Minibinder mutations against a Streptomyces ANTAR domain-containing protein

Target sequence: MSGTDLFRTGRDTQLHSVAAVWESAGFPPASALRHAEICLTLAGHDDRDRLIAAMWANHGFPPADAVQRAEICLILAAPTPSAGTRNRKRKKEAK

Starting binder: SMSPKERAKAAVNDYRFLRRVLITTKGRLQEAGDEEGIRTADAFLAEVEPLLAQAQEVQKDAGEASIPELDELEKKPAAIQLRILNFARSKQ

This is the structural model for those sequences.
């Protein structure tokens, strides 16, 4: 019955990585998760850098810091970069 | 203006953020088998972890006497963050 959770493992790994970044900045777990969901959604938009930076700035981070935090979120949300000769990608499982 | 207690909390959050970014980045580098990248991430962690510990100690009893130490702790996160970001960029 819980088999559908396995089909979300890869997305859960990305979501967890970004949520941990928001949580470490002082956001409660539920809020950090919602911010991470928004970041993953915005990653597909042309304005993703500006929009995610606005999320950080809205919480009081100075503009230059907010832009850097936004880029960090996008880098950490992306799949592992092509390593060329690397073996097949391994997903990170929650423990 | 922020109280010493509020400044200490903000400093702790800044260094915790940097530490978390490094841990996550290192995990991705481990999955990719990038040994040079892992060593670089560990070097950043060795820089950040003592500063986090220092900020946490200040936070325990932050007051007016803490202000010189808070001034020092507040100077470093921006430059370290930019260096970490440039490192992460280089691995894309």
């Amino acid at each position: 019955m819980s088999g559908t959770d396995l089909f979300r493992t890869g997305r859960d790994t990305q979501l967890h990585s970004v949520a941990a970044v928001w949580e470490s900045a002082g956001f409660p777990p539920a809020s950090a998760l919602r911010h991470a969901e928004i970041c993953l959604t915005l990653a597909g938009h042309d304005d993703r850098d500006r929009l995610i930076a606005a999320m950080w700035a809205n919480h009081g981070f100075p503009p230059a810091d907010a832009v850097q935090r936004a880029e960090i979120c996008l880098i950490l949300a992306a799949p592992t970069p092509s390593a060329g000769t690397r073996n097949r990608k391994r997903k990170k499982e929650a423990k | 203006s922020m109280s010493p207690k509020e400044r200490a909390k903000a400093a702790v959050n800044d260094y915790r953020f940097l530490r978390r970014v490094l841990i996550t980045t290192k995990g991705r580098l481990q999955e990719a088998g990038d040994e040079e990248g892992i060593r670089t991430a560990d070097a950043f962690l060795a820089e950040v972890e003592p500063l986090l510990a220092q900020a946490q100690e200040v936070q325990k009893d932050a007051g007016e006497a803490s202000i010189p130490e808070l001034d020092e702790l507040e100077k470093k996160p921006a430059a370290i963050q930019l260096r970490i970001l440039n490192f992460a960029r280089s691995k894309q």

All structures and binding changes described here were computed predictions, and none was observed in an experiment.

1. The first design was Arg28→His/Glu31→Leu/Arg89→Gln. Binder Arg28 had hydrogen-bonded to the target backbone at Ile75, Ala78 and Pro79, Glu31 had grazed target Thr80, and Arg89 had formed a salt bridge with target Glu71. It scored far below the starting binder, which remained the baseline, and no reliable complex was predicted. Losing both arginines' long-reaching polar contacts was a plausible cause.

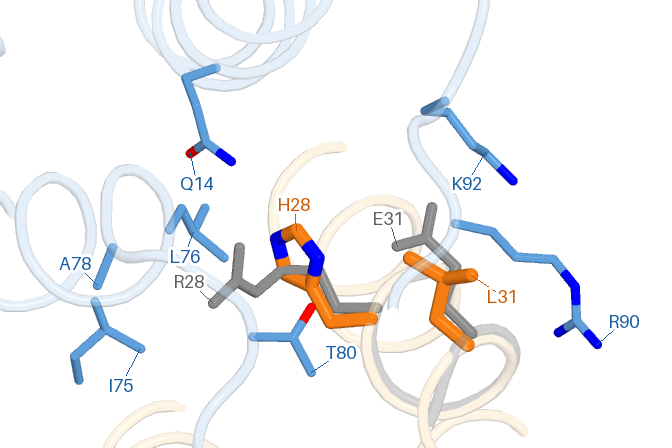
Arg28→His/Glu31→Leu overlaid on the baseline pose near target Ile75, Ala78 and Thr80, with old side chains gray, new ones orange and target residues blue. Dashes in these pictures mark polar contacts in a single prediction; the text follows the consensus of the predictions, so the two can differ.

2. In Phe17→Tyr/Val21→Arg/Leu82→Glu, the original Phe17 had rested against target Val21, Trp56, Arg69 and Ile72. Binder Val21 had also touched that isoleucine, while Leu82 had brushed target Gln68. The result fell far below the baseline, with its placement uncertain. A hydroxyl and a long charged side chain may have suited this largely nonpolar patch poorly.

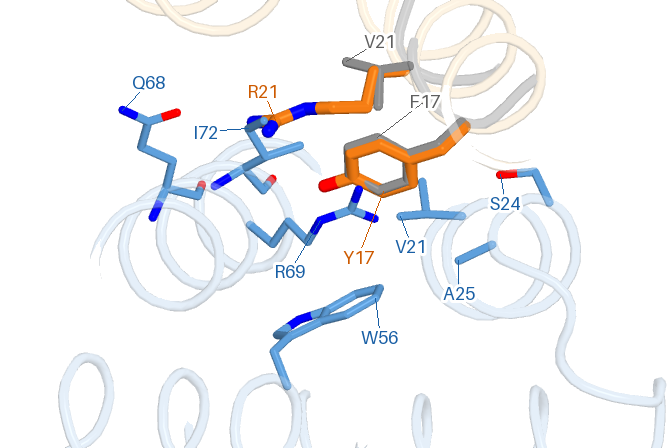
Phe17→Tyr/Val21→Arg on the baseline pose, beside target Val21, Trp56, Arg69 and Ile72.

3. Arg16→Lys/Arg20→His/Thr24→Val changed the binder's first helix. Arg16 had skimmed target Ser24, Arg20 had lain across target Ala20, Val21 and Ser24, and Thr24 had met target Leu76. This design scored below the baseline. With no dependable pose to inspect, the cause stayed unclear, though histidine lacks arginine's long, flexible stem.

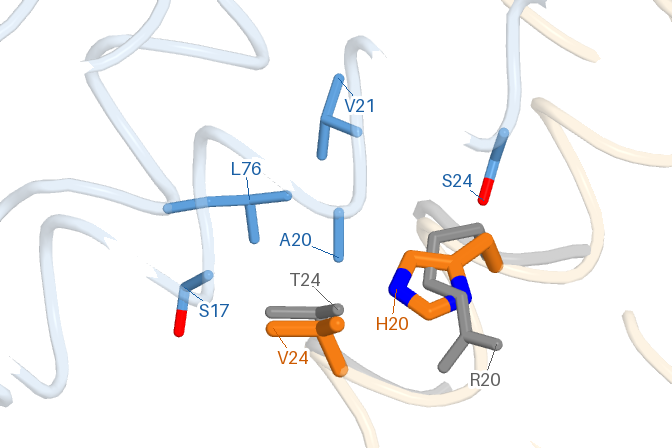
Arg20→His/Thr24→Val near target Ala20, Val21, Ser24 and Leu76.

4. Asp14→Ala/Phe17→Trp/Thr24→Ile altered the same helix, where Asp14 had paired with target Arg69, Phe17 had occupied the patch around target Trp56, and Thr24 had touched target Leu76. It scored far above the baseline and replaced it. Trp17 kept phenylalanine's contacts, added target Ser24 and Ala25, and hydrogen-bonded to the backbone of target Val21. Ile24 reached target Ser17 as well as Leu76, and binder Arg28 and Glu31 gained contacts with target Thr80. The larger ring, with its NH donor, and the extra nonpolar surface probably outweighed the lost salt bridge and some lost packing by binder Asn13 and Arg20.

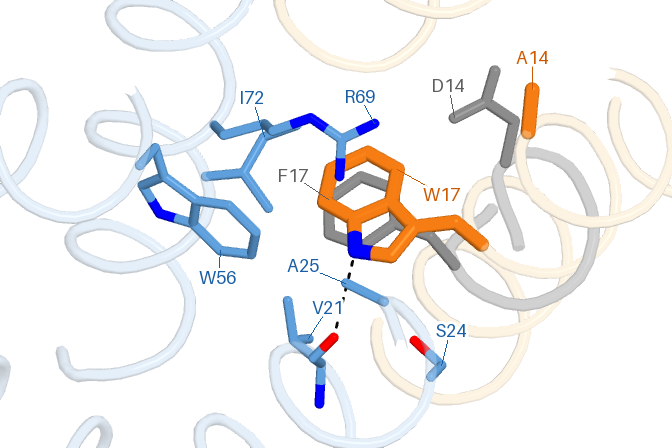
Phe17→Trp/Asp14→Ala with target Val21, Ser24, Ala25, Trp56, Arg69 and Ile72.

5. Next came Arg20→Glu/Pro77→Lys/Ala88→Leu. Arg20 had leaned on target Ala20 and Ser24; in the third helix, Pro77 had made no lasting contact and Ala88 had touched target Ile75. The design scored above the baseline, and all three mutations were carried forward. Glu20 preserved its packing, Leu88 spanned target Ile72 and Ile75, and Lys77 formed a salt bridge with target Asp65, despite sitting near the positive Arg69. Binder Glu31 let go of target Thr80. Fuller packing, the new charge pair or removing a proline from a helix could each have helped.

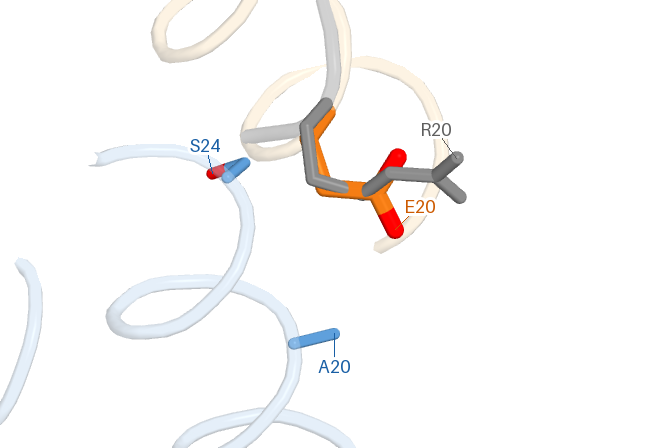
Arg20→Glu beside target Ala20 and Ser24.

6. Ile24→Val/Arg28→Met/Leu88→Met followed. Ile24 had contacted target Ser17 and Leu76, Arg28 had packed against that leucine and hydrogen-bonded to its backbone, and Leu88 had covered target Ile72 and Ile75. The score came in below the baseline. Val24 kept the same partners and Met88 even added target Leu76, but Met28 retained only its packing. The missing backbone hydrogen bond was the likeliest cost.

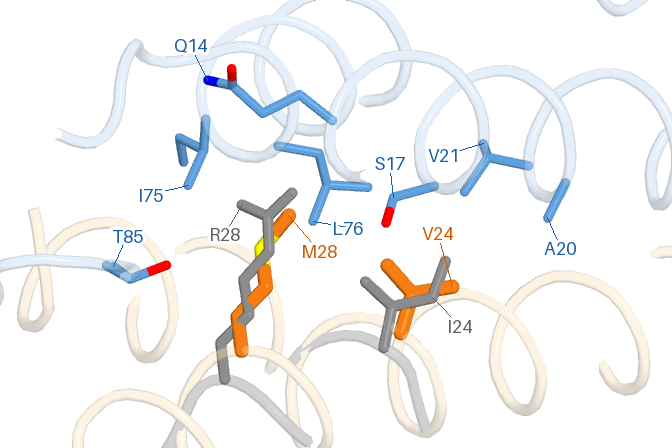
Arg28→Met/Ile24→Val near target Ser17, Ile75 and Leu76.

7. For Glu20→Asp/Ile24→Ala/Gln92→Glu, the baseline contacts were Glu20 with target Ala20 and Ser24, Ile24 with target Ser17 and Leu76, and the terminal Gln92 with target Ile75. This too scored below the baseline. Asp20 hydrogen-bonded to target Ser24 but lost Ala20, and binder Ala24 met its old partners with a smaller side chain. Glu92 still touched target Ile75 but brought negative charge near target Glu71. Thinner packing and repulsion may both have contributed.

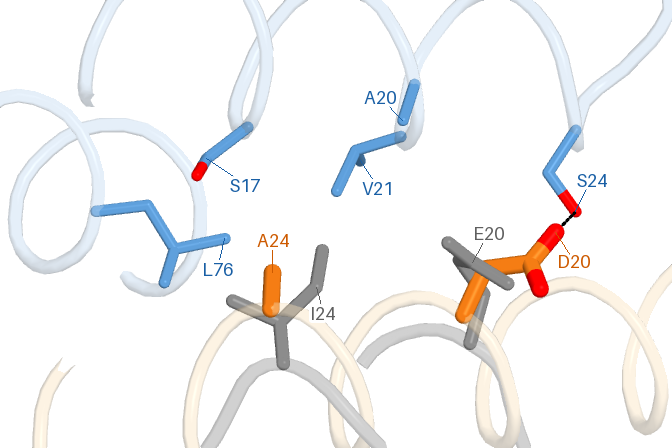
Ile24→Ala/Glu20→Asp near target Ser17, Ala20, Ser24 and Leu76.

8. Asn13→His/Glu20→Tyr/Leu88→Phe put rings in place of Asn13, at the fringe of target Ser24, Glu20, on target Ala20 and Ser24, and Leu88, on target Ile72 and Ile75. It scored far below the baseline and yielded no trustworthy pose. Rigid rings may have fitted badly where more flexible chains had lain.

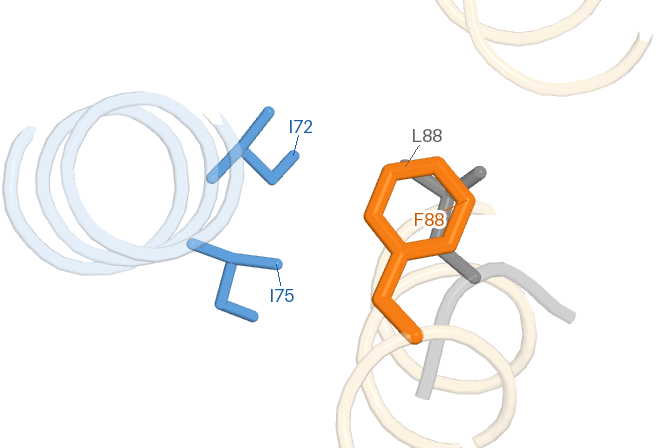
Leu88→Phe beside target Ile72 and Ile75.

9. With Ala14→Ile/Ile24→Phe/Leu88→Val, the residues replaced had lightly touched target Arg69, packed on Ser17 and Leu76, and packed on Ile72 and Ile75, respectively. The score dropped far below the baseline, and the binding mode was unresolved. All the replacements were hydrophobic, so shape or helix stability probably mattered more than hydrophobicity alone.

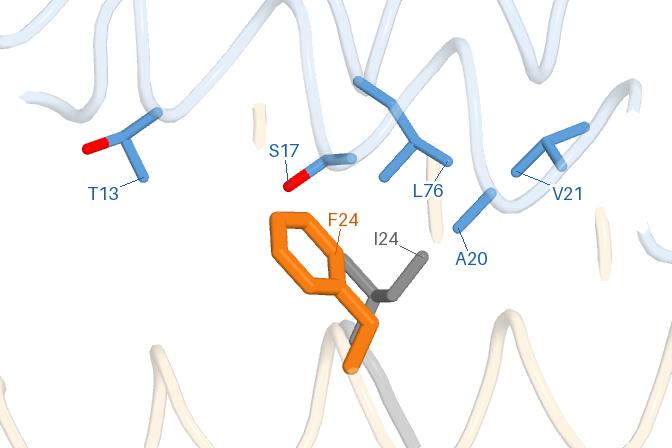
Ile24→Phe on the baseline pose, near target Ser17, Val21 and Leu76.

10. Val21→Leu/Arg28→Gln/Gln92→Phe changed the binder's contacts with target Ile72, Leu76 and Ile75, in that order. The design landed far below the baseline, without a credible complex. Glutamine can donate hydrogen bonds but may have been too short to replace Arg28 at the target backbone; the other two mutations could also have caused crowding.

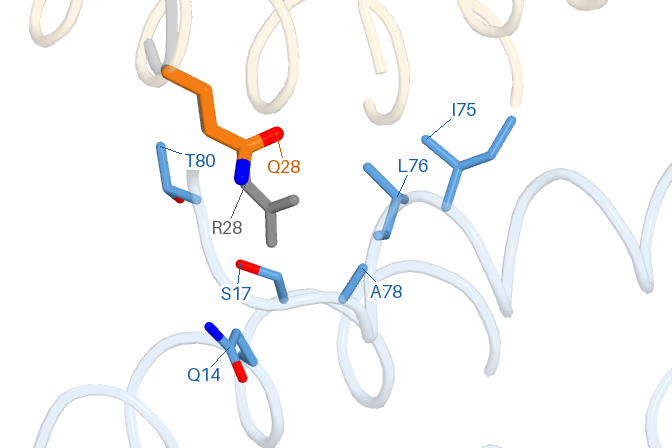
Arg28→Gln on the baseline pose, near target Ile75, Leu76, Ala78 and Thr80.

11. Before Ala14→Val/Ile24→Asp/Arg28→His, Ala14 had only grazed target Arg69, while Ile24 and Arg28 had both engaged target Leu76. This combination scored far below the baseline and could not be placed reliably. A carboxylate against leucine would be costly to strip of water, and Arg28's hydrogen bond was probably lost too.

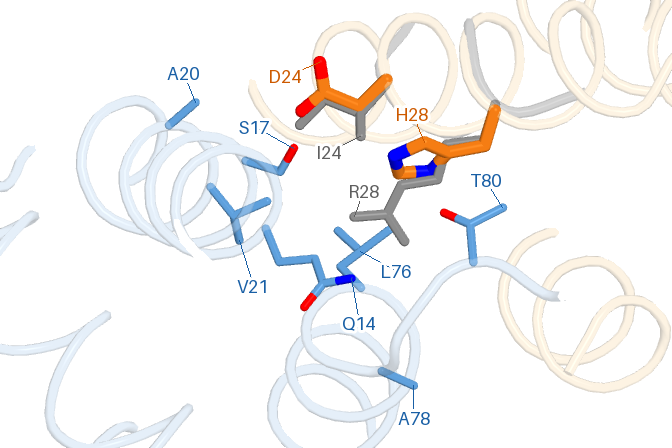
Arg28→His/Ile24→Asp on the baseline pose, near target Ser17, Leu76 and Thr80.

12. Trp17→Tyr/Arg89→Leu/Gln92→Asn involved Trp17's broad contact around target Val21 and Trp56, Arg89's salt bridge to target Glu71, and Gln92's packing on target Ile75. Its score was far below the baseline, and the predicted arrangement was uncertain. Tyrosine presumably could not reproduce tryptophan's coverage and hydrogen-bond geometry, and leucine offered no charge to pair with glutamate.

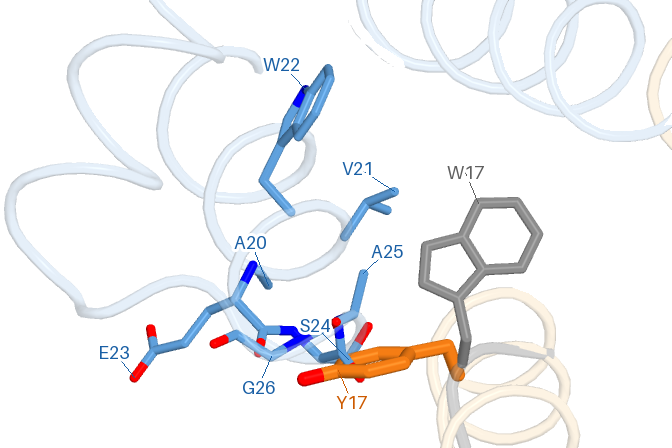
Trp17→Tyr on the baseline pose, beside target Val21, Ser24 and Ala25.

13. Gln81→Lys/Leu82→Ile/Leu85→Ile addressed the third helix. Gln81 had hydrogen-bonded to target Asp65 and Gln68, Leu82 had brushed Gln68, and Leu85 had rested on target Gln68 and Glu71. The design scored far below the baseline, with no convincing pose. Lysine lacks glutamine's ability to both donate and accept hydrogen bonds, and isoleucine, branched close to the backbone, may have suited the helix less well.

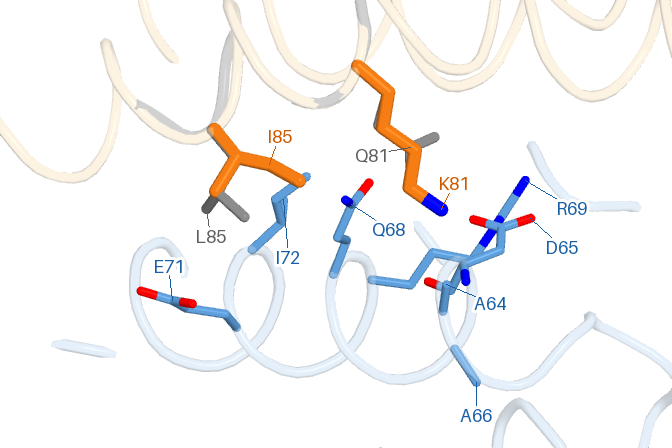
Leu85→Ile/Gln81→Lys on the baseline pose, near target Asp65, Gln68 and Glu71.

14. In Ile24→Leu/Lys77→Asn/Gln92→Leu, the outgoing residues had touched target Ser17 and Leu76, paired with Asp65, and rested on Ile75, respectively. The outcome was a score far below the baseline and no dependable complex. Asparagine could not maintain the salt bridge, though leucine's different branching at position 24 might also have mattered.

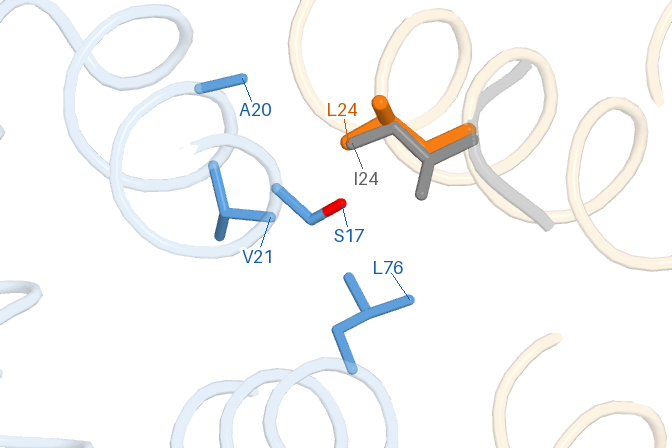
Ile24→Leu near target Ser17, Ala20, Val21 and Leu76.

15. Leu82→Pro/Leu88→Tyr/Gln92→Val changed a marginal contact with target Gln68, Leu88's packing on target Ile72 and Ile75, and Gln92's on Ile75. It finished far below the baseline, its pose in doubt. Proline could have disrupted the third helix, and tyrosine may have been too bulky at position 88.

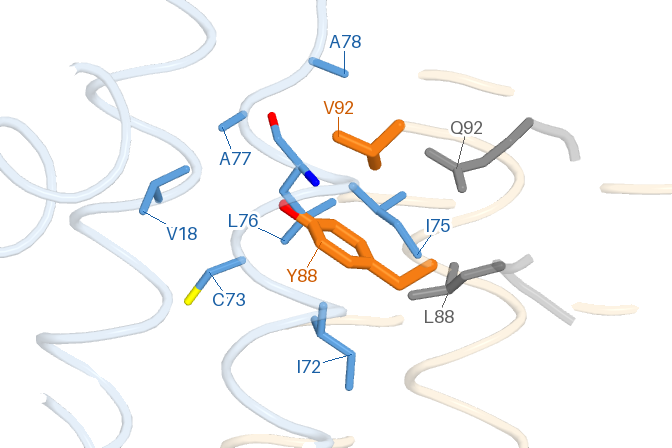
Leu88→Tyr/Gln92→Val on the baseline pose, near target Ile72, Ile75 and Leu76.

16. Of the positions in Glu20→Lys/Pro50→Ala/Ile80→Leu, only Glu20 had made steady contact, with target Ala20 and Ser24. This design scored above the baseline and took its place. Lys20 packed on the same residues, while Ala50 and Leu80 stayed off the target, so the contacts did not explain the gain. Alanine and leucine favor helices more than proline and isoleucine do, which might have steadied the binder.

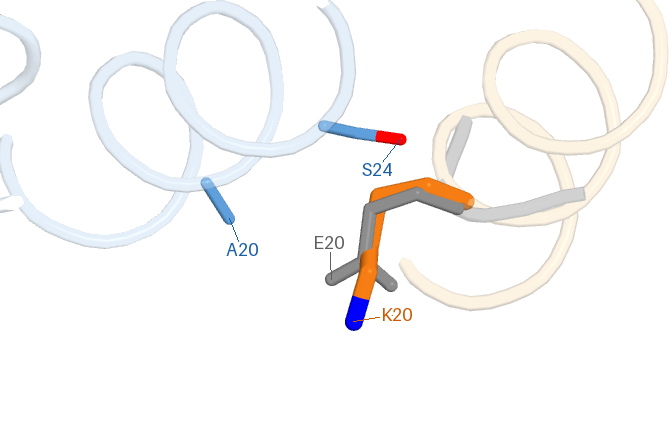
Glu20→Lys beside target Ala20 and Ser24.

17. Trp17→Asp/Ile24→Leu/Gln92→Tyr replaced the ring lying against target Val21, Trp56 and Ile72, along with the contacts to target Leu76 from Ile24 and Ile75 from Gln92. It scored far below the new baseline, and no clear pose emerged. Even with target Arg69 nearby, a small acid was unlikely to compensate for so much nonpolar surface.

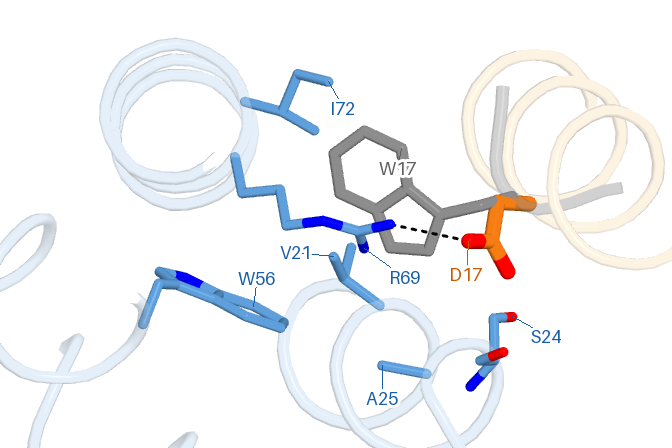
Trp17→Asp with target Val21, Trp56, Arg69 and Ile72.

18. Arg28→Asp/Leu82→Ser/Gln92→Glu came next. Arg28 had hydrogen-bonded to the backbone of target Ile75 and Leu76 and packed on Leu76 and Thr80; Leu82 had skimmed target Gln68, and Gln92 had touched target Ile75. The design scored below the baseline. Asp28 lost steady contact, whereas Ser82 gained a hydrogen bond to target Gln68 and Glu92 kept its packing. The new bond apparently could not repay the loss at position 28.

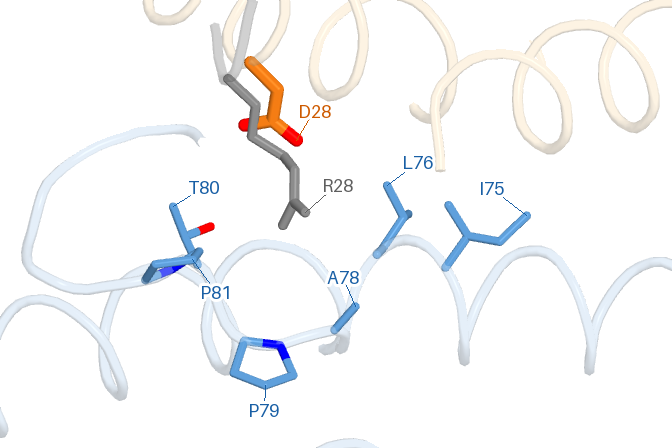
Arg28→Asp near target Ile75, Leu76 and Thr80.

19. In Lys20→Val/Arg28→His/Leu82→Tyr, Lys20 had lain on target Ala20 and Ser24, Arg28 had held the target backbone at Ile75 and Leu76, and Leu82 had grazed target Gln68. The score fell far below the baseline. Val20 kept its partners and Tyr82 remained marginal, but His28 only brushed target Leu76 and Thr80. Lost hydrogen bonds probably contributed, although the contacts did not explain why this fared worse than the aspartate design.

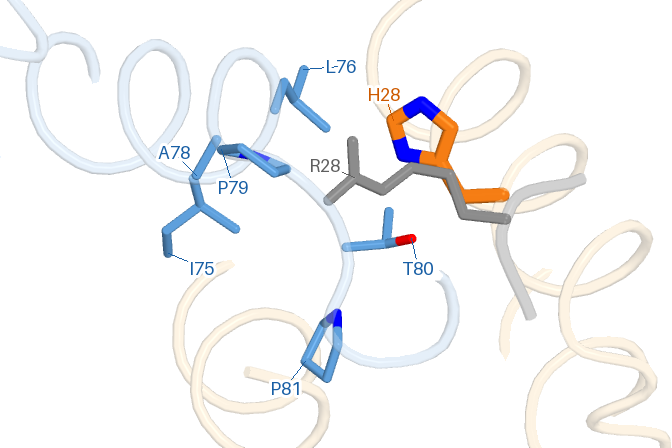
Arg28→His near target Ile75, Leu76 and Thr80.

The best overall was design 16, which scored far above the starting binder and had a confidently predicted interface. It carried Asp14→Ala/Phe17→Trp/Arg20→Lys/Thr24→Ile/Pro50→Ala/Pro77→Lys/Ile80→Leu/Ala88→Leu.

Final binder: SMSPKERAKAAVNAYRWLRKVLIITKGRLQEAGDEEGIRTADAFLAEVEALLAQAQEVQKDAGEASIPELDELEKKKAALQLRILNFLRSKQ

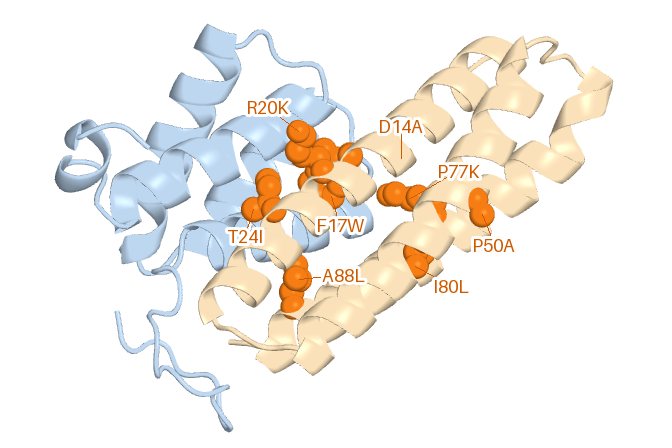
The whole final complex, with the target pale blue, the binder pale orange and side chains that differ from the start as orange spheres.

Mutations always came in groups, so no single one earned credit or blame. On the binder's first helix, the predictions favored tryptophan at 17, covering the patch around target Val21, Trp56 and Ile72 while hydrogen-bonding to the backbone. They also favored valine at 21 against target Ile72, isoleucine at 24 against target Leu76, and arginine at 28 to reach the target backbone at Ile75 and Leu76. Position 20 accepted long, flexible side chains of either charge.

On the third helix, the favored set was Lys77 and Arg89 opposite target Asp65 and Glu71, Gln81 hydrogen-bonding to target Asp65 and Gln68, Leu85 on target Gln68 and Glu71, and Leu88 with the terminal Gln92 against target Ile75. The predictions argued against replacing Arg28, shrinking Trp17, placing rings at 20, 24 or 88, putting charge against the hydrophobic patches, and introducing proline into a contacting helix.